User: I have a 63-residue minibinder designed against the proteic killer suppression protein from Pseudomonadota.

Target: MIQSTKGKLATDAANGHYGKGFPSDLVKRTRAMLSALHAASVLDDLRFPPGNNLEELKGDRAGQHSVRINKQWRICFVWTETGPADVEIVDYH

Starting design: GPSLRQFYRLAKAYLEAEQRRDFEDLVDAMLKFHPDEEGREKARELRRQWRERMRRKRRRRRR

The predicted pose of the binder on its target:
Amino acid sequence: MIQSTKGKLATDAANGHYGKGFPSDLVKRTRAMLSALHAASVLDDLRFPPGNNLEELKGDRAGQHSVRINKQWRICFVWTETGPADVEIVDYH
Amino acid sequence: GPSLRQFYRLAKAYLEAEQRRDFEDLVDAMLKFHPDEEGREKARELRRQWRERMRRKRRRRRR
């Protein structure tokens, strides 16, 4: 279950709100990815289906993981004992 | 890999988000890891639920 969100995009999306500032082409995939994050019991659950492209992040985001919305956008998070925290929608331009 | 119960929960998430490709890929993975009768029954249940959801969506009105 998602423990916390970071930033307006992720916070709005987790509340089911996709306003004018939310990239419209991301809505369906983002909803699906957030649902998967809510359902995950362990980090490894998020490796399926393989299109999630679960990845451990490095550098400035060391300690985080991501799943892909598309080639440009990802959902980043910290996996905690109680689930994903600081869930953030990030432009990986 | 994930338990059958966990695959089912994840598949339900994609079903509710109406993501056909992700849903089918997840059901395929579930059957790969749980090829027994219980796994096959859960896959049939999930695919039945998908069809029921899509049928409900195609209804124009409830009157």

How does the design sit on the target?

Expert: Its first two helices cover a largely nonpolar patch. On helix 1, binder Tyr14 lies against target Ala32, Met33, Ala36 and Pro49 and hydrogen-bonds to target Asn52. Binder Gln6 and Arg9 form hydrogen bonds around target Ala39 and Ser41. Binder Pro2, Phe7, Leu26 and Phe33 gather around Phe48 in a target loop, while binder Asp22 makes a salt bridge with target Arg29.

All structures and binding effects here are computed, not measured. Each mutant is compared with its parent, the best binder so far.

User: What does Phe7→Ile + Gln19→Ala + Phe33→Trp do?

Expert: Predicted binding is greatly reduced. In the parent, both phenylalanines touch target Phe48, and Gln19, in the loop after helix 1, rests on target Lys28 and Ala32. The mutant has no reliable docked position. Reshaping two neighbours of the same target ring may spoil the fit, but the shortened loop side chain could also matter.

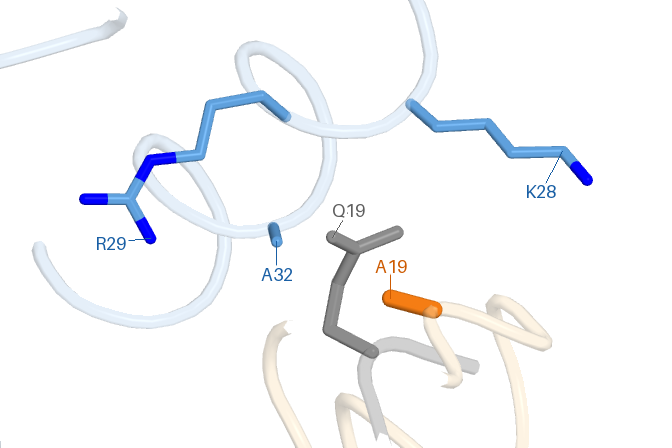
Gln19→Ala, with the old side chain in gray, the new one in orange, and target Lys28, Arg29 and Ala32 in blue. In every panel, a dashed line is a polar contact in that particular model; only those that persist from model to model count as bonds in the text.

User: And Tyr14→Ile + Gln19→Val + Leu26→Val?

Expert: This mutant scores far below the parent and cannot be placed with confidence. All three side chains become smaller and beta-branched. They may no longer reach target Met33 and Pro49 from position 14, target Lys28 from 19, or target Phe48 from 26.

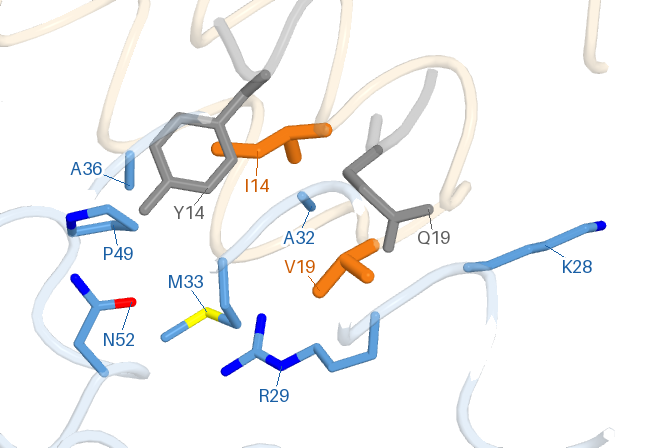
Tyr14→Ile and Gln19→Val beside target Lys28, Ala32, Met33 and Pro49.

User: What about Pro2→Val + Tyr14→Ile?

Expert: The pair is expected to hurt badly, and no dependable complex emerges. It replaces the proline touching target Phe48 and the ring spanning the target's helix and loop. Ile14 recurs from the previous mutant, which casts suspicion on losing that ring without isolating it.

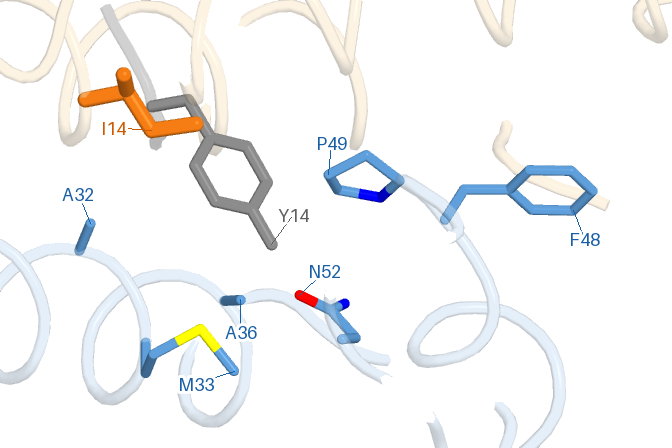
Tyr14→Ile among target Ala32, Met33, Pro49 and Asn52.

User: How does Gln6→Leu + Asp22→Val + Leu26→Phe fare?

Expert: It scores far below the parent, with its placement uncertain. Leucine cannot reproduce the side-chain hydrogen bonds of binder Gln6 to target Ser41, Asp45 and the Ala39 backbone. On helix 2, valine cannot pair with target Arg29, and phenylalanine may crowd target Phe48 and Pro49.

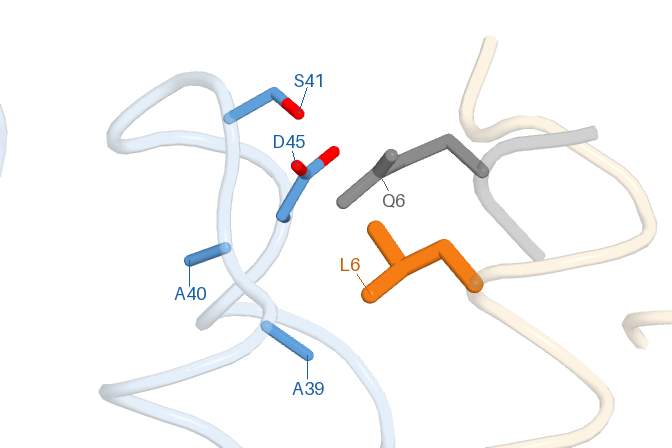
Gln6→Leu near target Ala39, Ala40, Ser41 and Asp45.

User: What happens with Gly1→Phe + Tyr14→Trp + Asp22→Thr?

Expert: Predicted binding is sharply reduced, leaving no trustworthy pose. Binder Gly1 only grazes target Asp44, so the other sites seem likelier causes. Tryptophan may be too bulky for the tyrosine's place, and threonine removes the charge facing target Arg29.

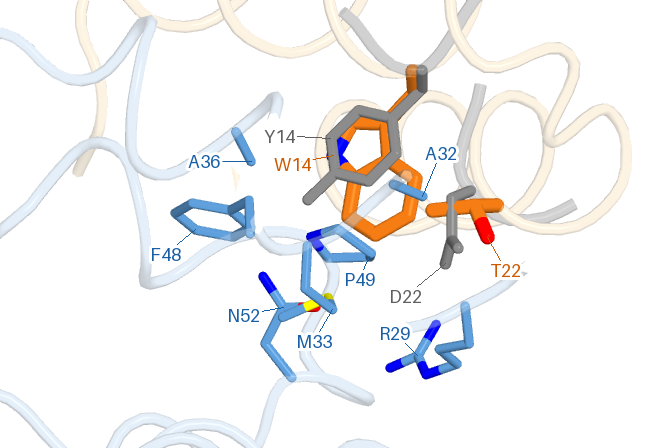
Tyr14→Trp and Asp22→Thr with target Arg29, Met33, Pro49 and Asn52.

User: And Leu10→Phe + Phe33→Tyr?

Expert: Predicted binding is greatly improved, and this mutant becomes the parent. Where binder Leu10 leans on target Asp45 alone, Phe10 also covers target Ala36, Ala39 and Ala40. Small alanines plausibly leave a shallow surface that suits a broad ring. Binder Tyr33 keeps the contact with target Phe48.

Elsewhere, binder Glu18 gains a salt bridge to target Lys28, and binder Gln19 and Asp25 meet target Arg29 and Pro50, respectively. Binder Arg9 loses its hydrogen bonds, and Ala13 eases off target Ser35. The contacts point toward Phe10, though neither mutation is tested alone.

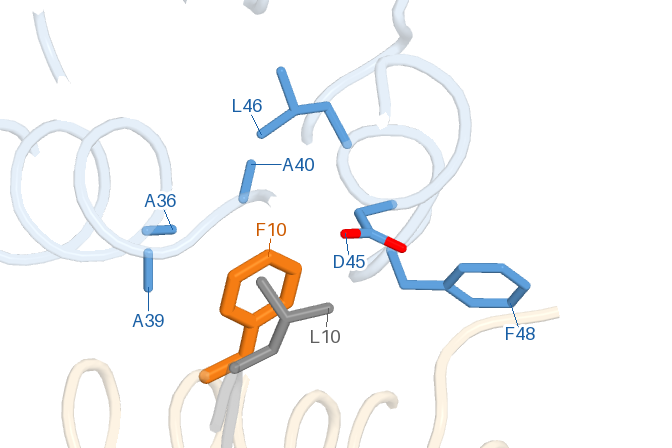
Leu10→Phe beside target Ala36, Ala39, Ala40 and Asp45.

User: What does Phe7→Lys + Gln19→Met do?

Expert: It is expected to hurt a great deal. Met19 still rests on target Arg29, but Lys7 makes no lasting contact where phenylalanine meets target Phe48. Binder Pro2, Gln6 and Phe10 lose packing against target Phe48, Asp45 and Ala40, respectively, and binder Arg53 approaches the similarly charged target Lys28. A charge at position 7 probably loosens the hydrophobic cluster.

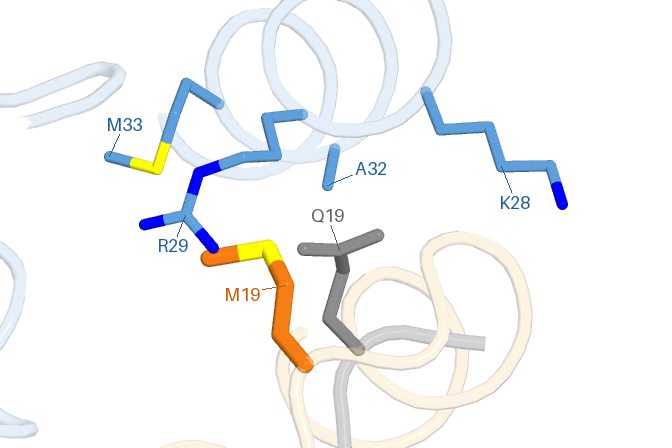
Gln19→Met near target Lys28, Arg29, Ala32 and Met33.

User: How about Arg9→Glu + Tyr14→Phe + Glu18→Leu?

Expert: This scores far below the parent, without a credible bound arrangement. It reverses the charge beside target Ala39, deletes the hydroxyl that bonds to target Asn52, and removes the acid paired with target Lys28. This mutant alone cannot tell us which matters.

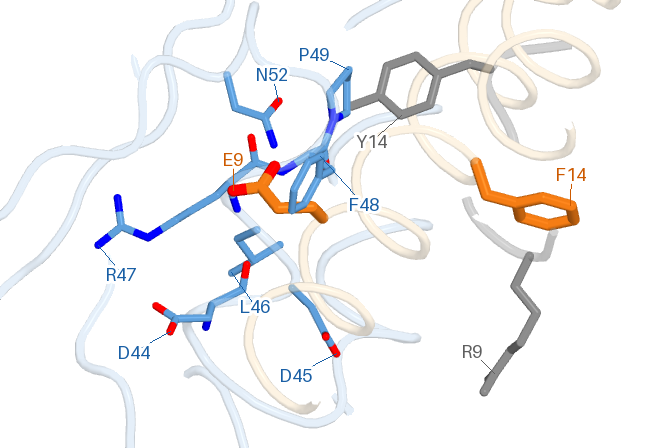
Tyr14→Phe and Arg9→Glu, laid onto the parent's pose, with target Asp45, Phe48, Pro49 and Asn52.

User: And Tyr14→Trp + Glu18→Asn?

Expert: Predicted binding is much reduced, and the docking is unresolved. Asparagine cannot keep the salt bridge to target Lys28. Tryptophan again appears in a poor mutant, consistent with limited room between target Met33 and Pro49, though it never comes alone.

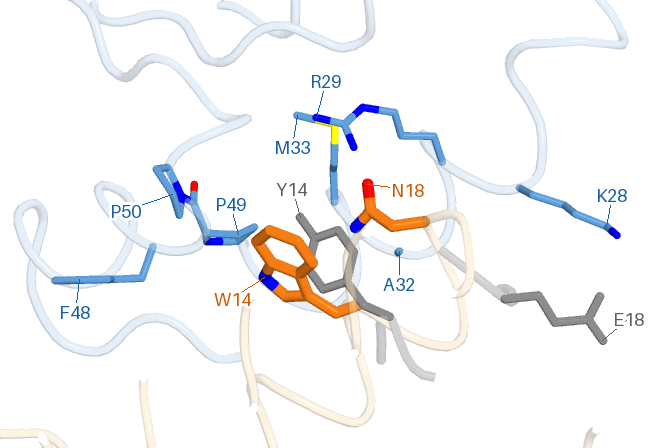
Tyr14→Trp and Glu18→Asn, laid onto the parent's pose, with target Lys28, Met33 and Pro49.

User: What about Gln6→Thr + Phe7→Leu + Tyr14→Phe?

Expert: This mutant scores above the parent, so all three mutations are carried forward. Thr6 stays against target Asp45 but gives up the hydrogen bond to the target's Ala39 backbone. Leu7 holds on to target Phe48, which binder Phe10 now reaches too. Phe14 keeps target Ala32, Met33 and Pro49 while losing the bond to target Asn52.

The ring at 14 therefore seems to matter more than its hydroxyl. That also shifts suspicion for the earlier Phe14 mutant toward Arg9→Glu or Glu18→Leu.

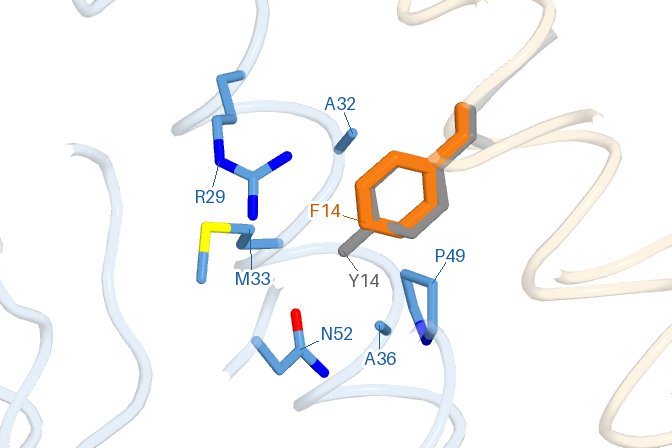
Tyr14→Phe among target Ala32, Met33, Pro49 and Asn52.

User: What comes of Arg9→Lys + Arg40→Leu?

Expert: Predicted binding is essentially unchanged, so the parent stays. Lysine, also long and positive, lies on target Ala39 as arginine does. Binder position 40, on helix 3, has no persistent target contact with either side chain.

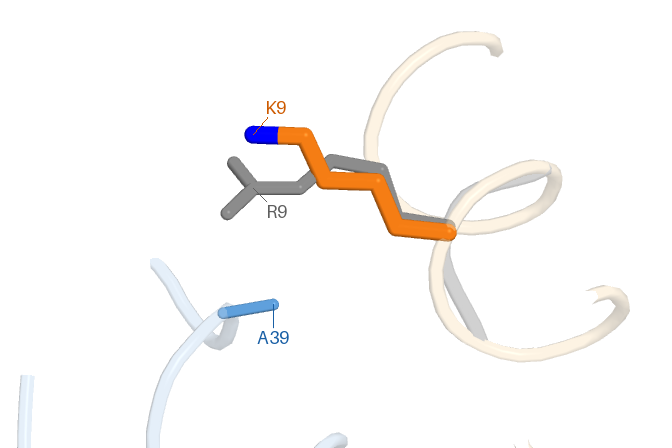
Arg9→Lys beside target Ala39.

User: And Phe14→Val + Gln19→Glu + Leu26→Ile?

Expert: Together they are expected to hurt severely. Val14 only brushes target Ala32, losing target Met33 and Pro49. Glu19 hardly reaches target Arg29 despite its complementary charge, and Ile26 keeps target Pro49 but drops Phe48. Binder Leu7 and Ala17 also lose their packing on target Phe48 and Ala32, respectively, suggesting that the whole nonpolar face fits less closely.

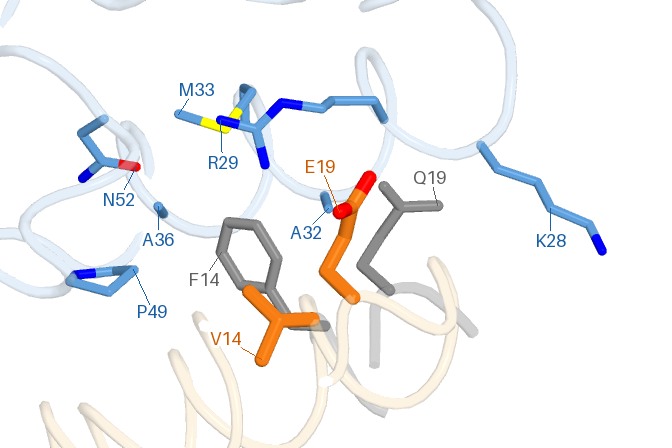
Phe14→Val and Gln19→Glu with target Arg29, Ala32, Met33 and Pro49.

User: How does Ala13→Gly + Asp22→Asn + Leu26→Tyr do?

Expert: It scores far below the parent and has no convincing pose. Asparagine removes the charge paired with target Arg29, and tyrosine may overfill the leucine's space against target Phe48 and Pro49. Binder Ala13 only skims the target, but glycine could destabilize helix 1.

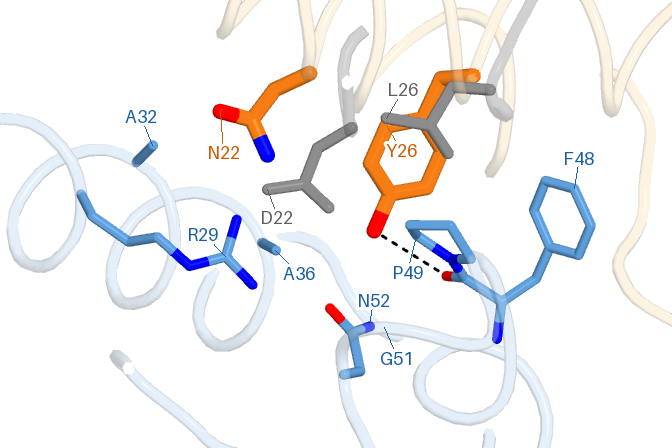
Leu26→Tyr and Asp22→Asn near target Arg29, Phe48 and Pro49.

User: What about Glu18→Asp + Met30→Ile?

Expert: It scores about level with the parent and is not kept. Asp18 preserves the salt bridge to target Lys28, so this binder loop apparently accommodates a shorter acid. Neither residue at binder position 30 engages the target steadily.

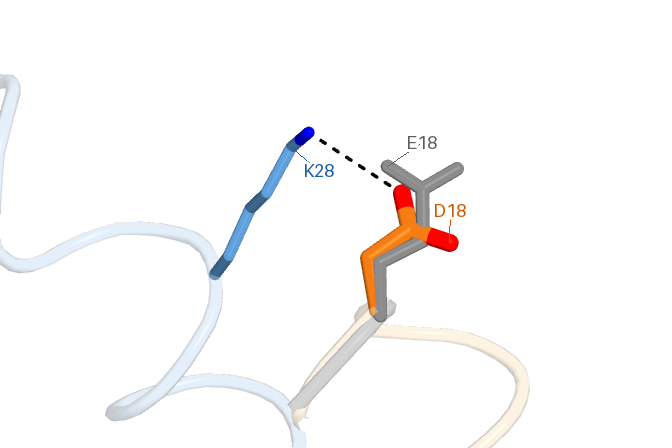
Glu18→Asp beside target Lys28.

User: And Arg5→Glu + Arg9→Lys + Ala17→Gly?

Expert: These are expected to make little difference, and the parent stands. Binder position 5 has no stable target contact either way, and Lys9 still meets target Ala39. Gly17 loses most of alanine's contact with target Lys28 and Ala32, while binder Ala13 settles onto the latter, perhaps compensating.

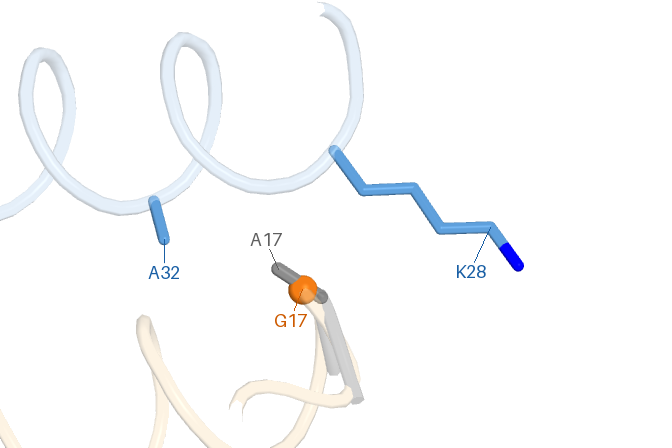
Ala17→Gly near target Lys28 and Ala32.

User: What does Met30→Ile + Arg59→Ala do?

Expert: Predicted binding stays about the same, so neither is adopted. These positions, on binder helices 2 and 3, have no sustained contact with the target before or after, which fits the neutral result.

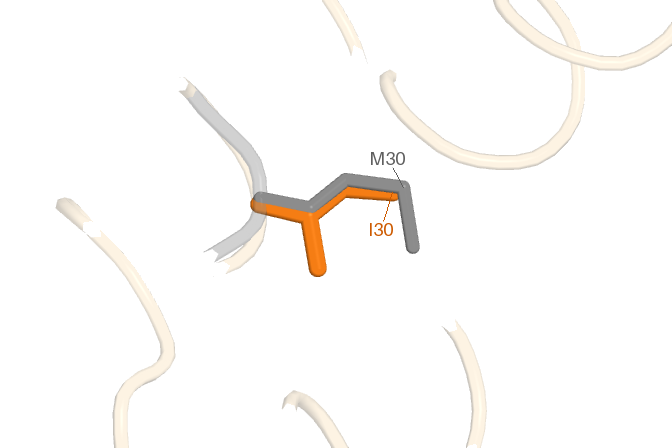
Met30→Ile, with no target residue close enough to be drawn.

User: How about Phe14→Leu + Ala17→Ile + Ala29→Leu?

Expert: Predicted binding is heavily reduced, and the mutant cannot be positioned reliably. Leu14 gives up the ring lying on target Ala32, Met33 and Pro49. Binder Ala17 already touches target Lys28 and Ala32, and binder Ala29 touches target Phe48, so enlarging them may push the surfaces apart.

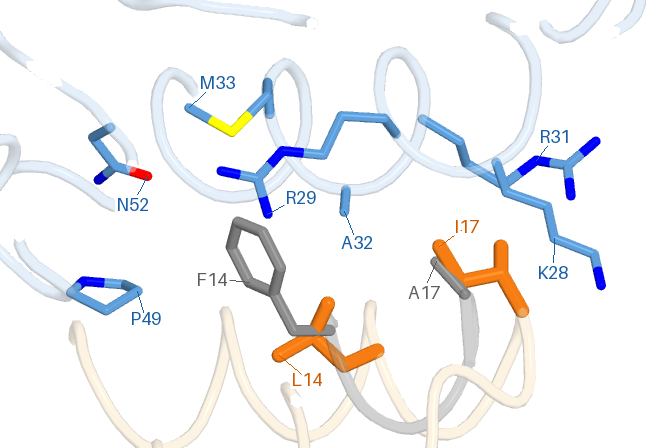
Phe14→Leu and Ala17→Ile with target Lys28, Ala32, Met33 and Pro49.

User: And Arg9→His + Ala13→Leu?

Expert: This mutant scores roughly the same as the parent, which is retained. Leu13 packs against target Ser35 and Ala36, where alanine only skims the surface. However, His9 nearly leaves target Ala39, and binder Phe10 loses target Ala39, Ala40 and Phe48. The gains and losses may cancel.

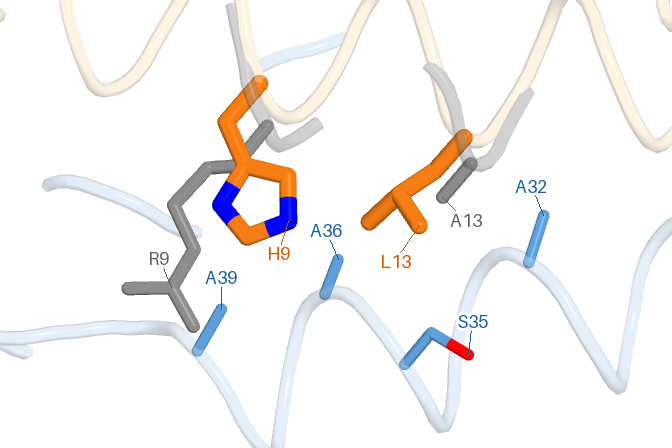
Ala13→Leu and Arg9→His beside target Ala32, Ser35, Ala36 and Ala39.

User: Which design is best overall?

Expert: The one carrying Gln6→Thr + Phe7→Leu + Leu10→Phe + Tyr14→Phe + Phe33→Tyr. Its predicted binding is greatly improved over the start, and its interface is modelled with confidence.

Final design: GPSLRTLYRFAKAFLEAEQRRDFEDLVDAMLKYHPDEEGREKARELRRQWRERMRRKRRRRRR

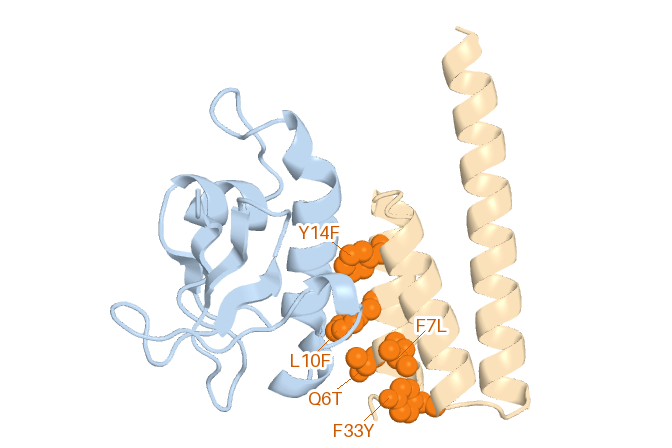
The final complex, with the target in pale blue, the binder in pale orange, and side chains that differ from the start as orange spheres.

User: So what does this target want from a binder?

Expert: The predictions favor a closely fitted nonpolar face with acids at its edge. Because the mutations come in groups, the preference at each position is an inference.

On helix 1, they favor phenylalanine at 10, covering target Ala36, Ala39 and Ala40, and phenylalanine or tyrosine at 14, bridging target Ala32, Met33 and Pro49. Target Phe48 is best surrounded by hydrophobic side chains, here binder Pro2, Leu7, Phe10, Leu26, Ala29 and Tyr33. Acids at binder positions 18 and 22 complement target Lys28 and Arg29. The starting hydrogen bonds from binder positions 6, 9 and 14 appear dispensable, and positions 5, 30, 40 and 59 tolerate the changes tried.

The predictions argue against aliphatic residues or tryptophan at binder position 14, lysine at 7, and uncharged replacements at 18 or 22. They also favor keeping leucine at 26 and small side chains at 17 and 29.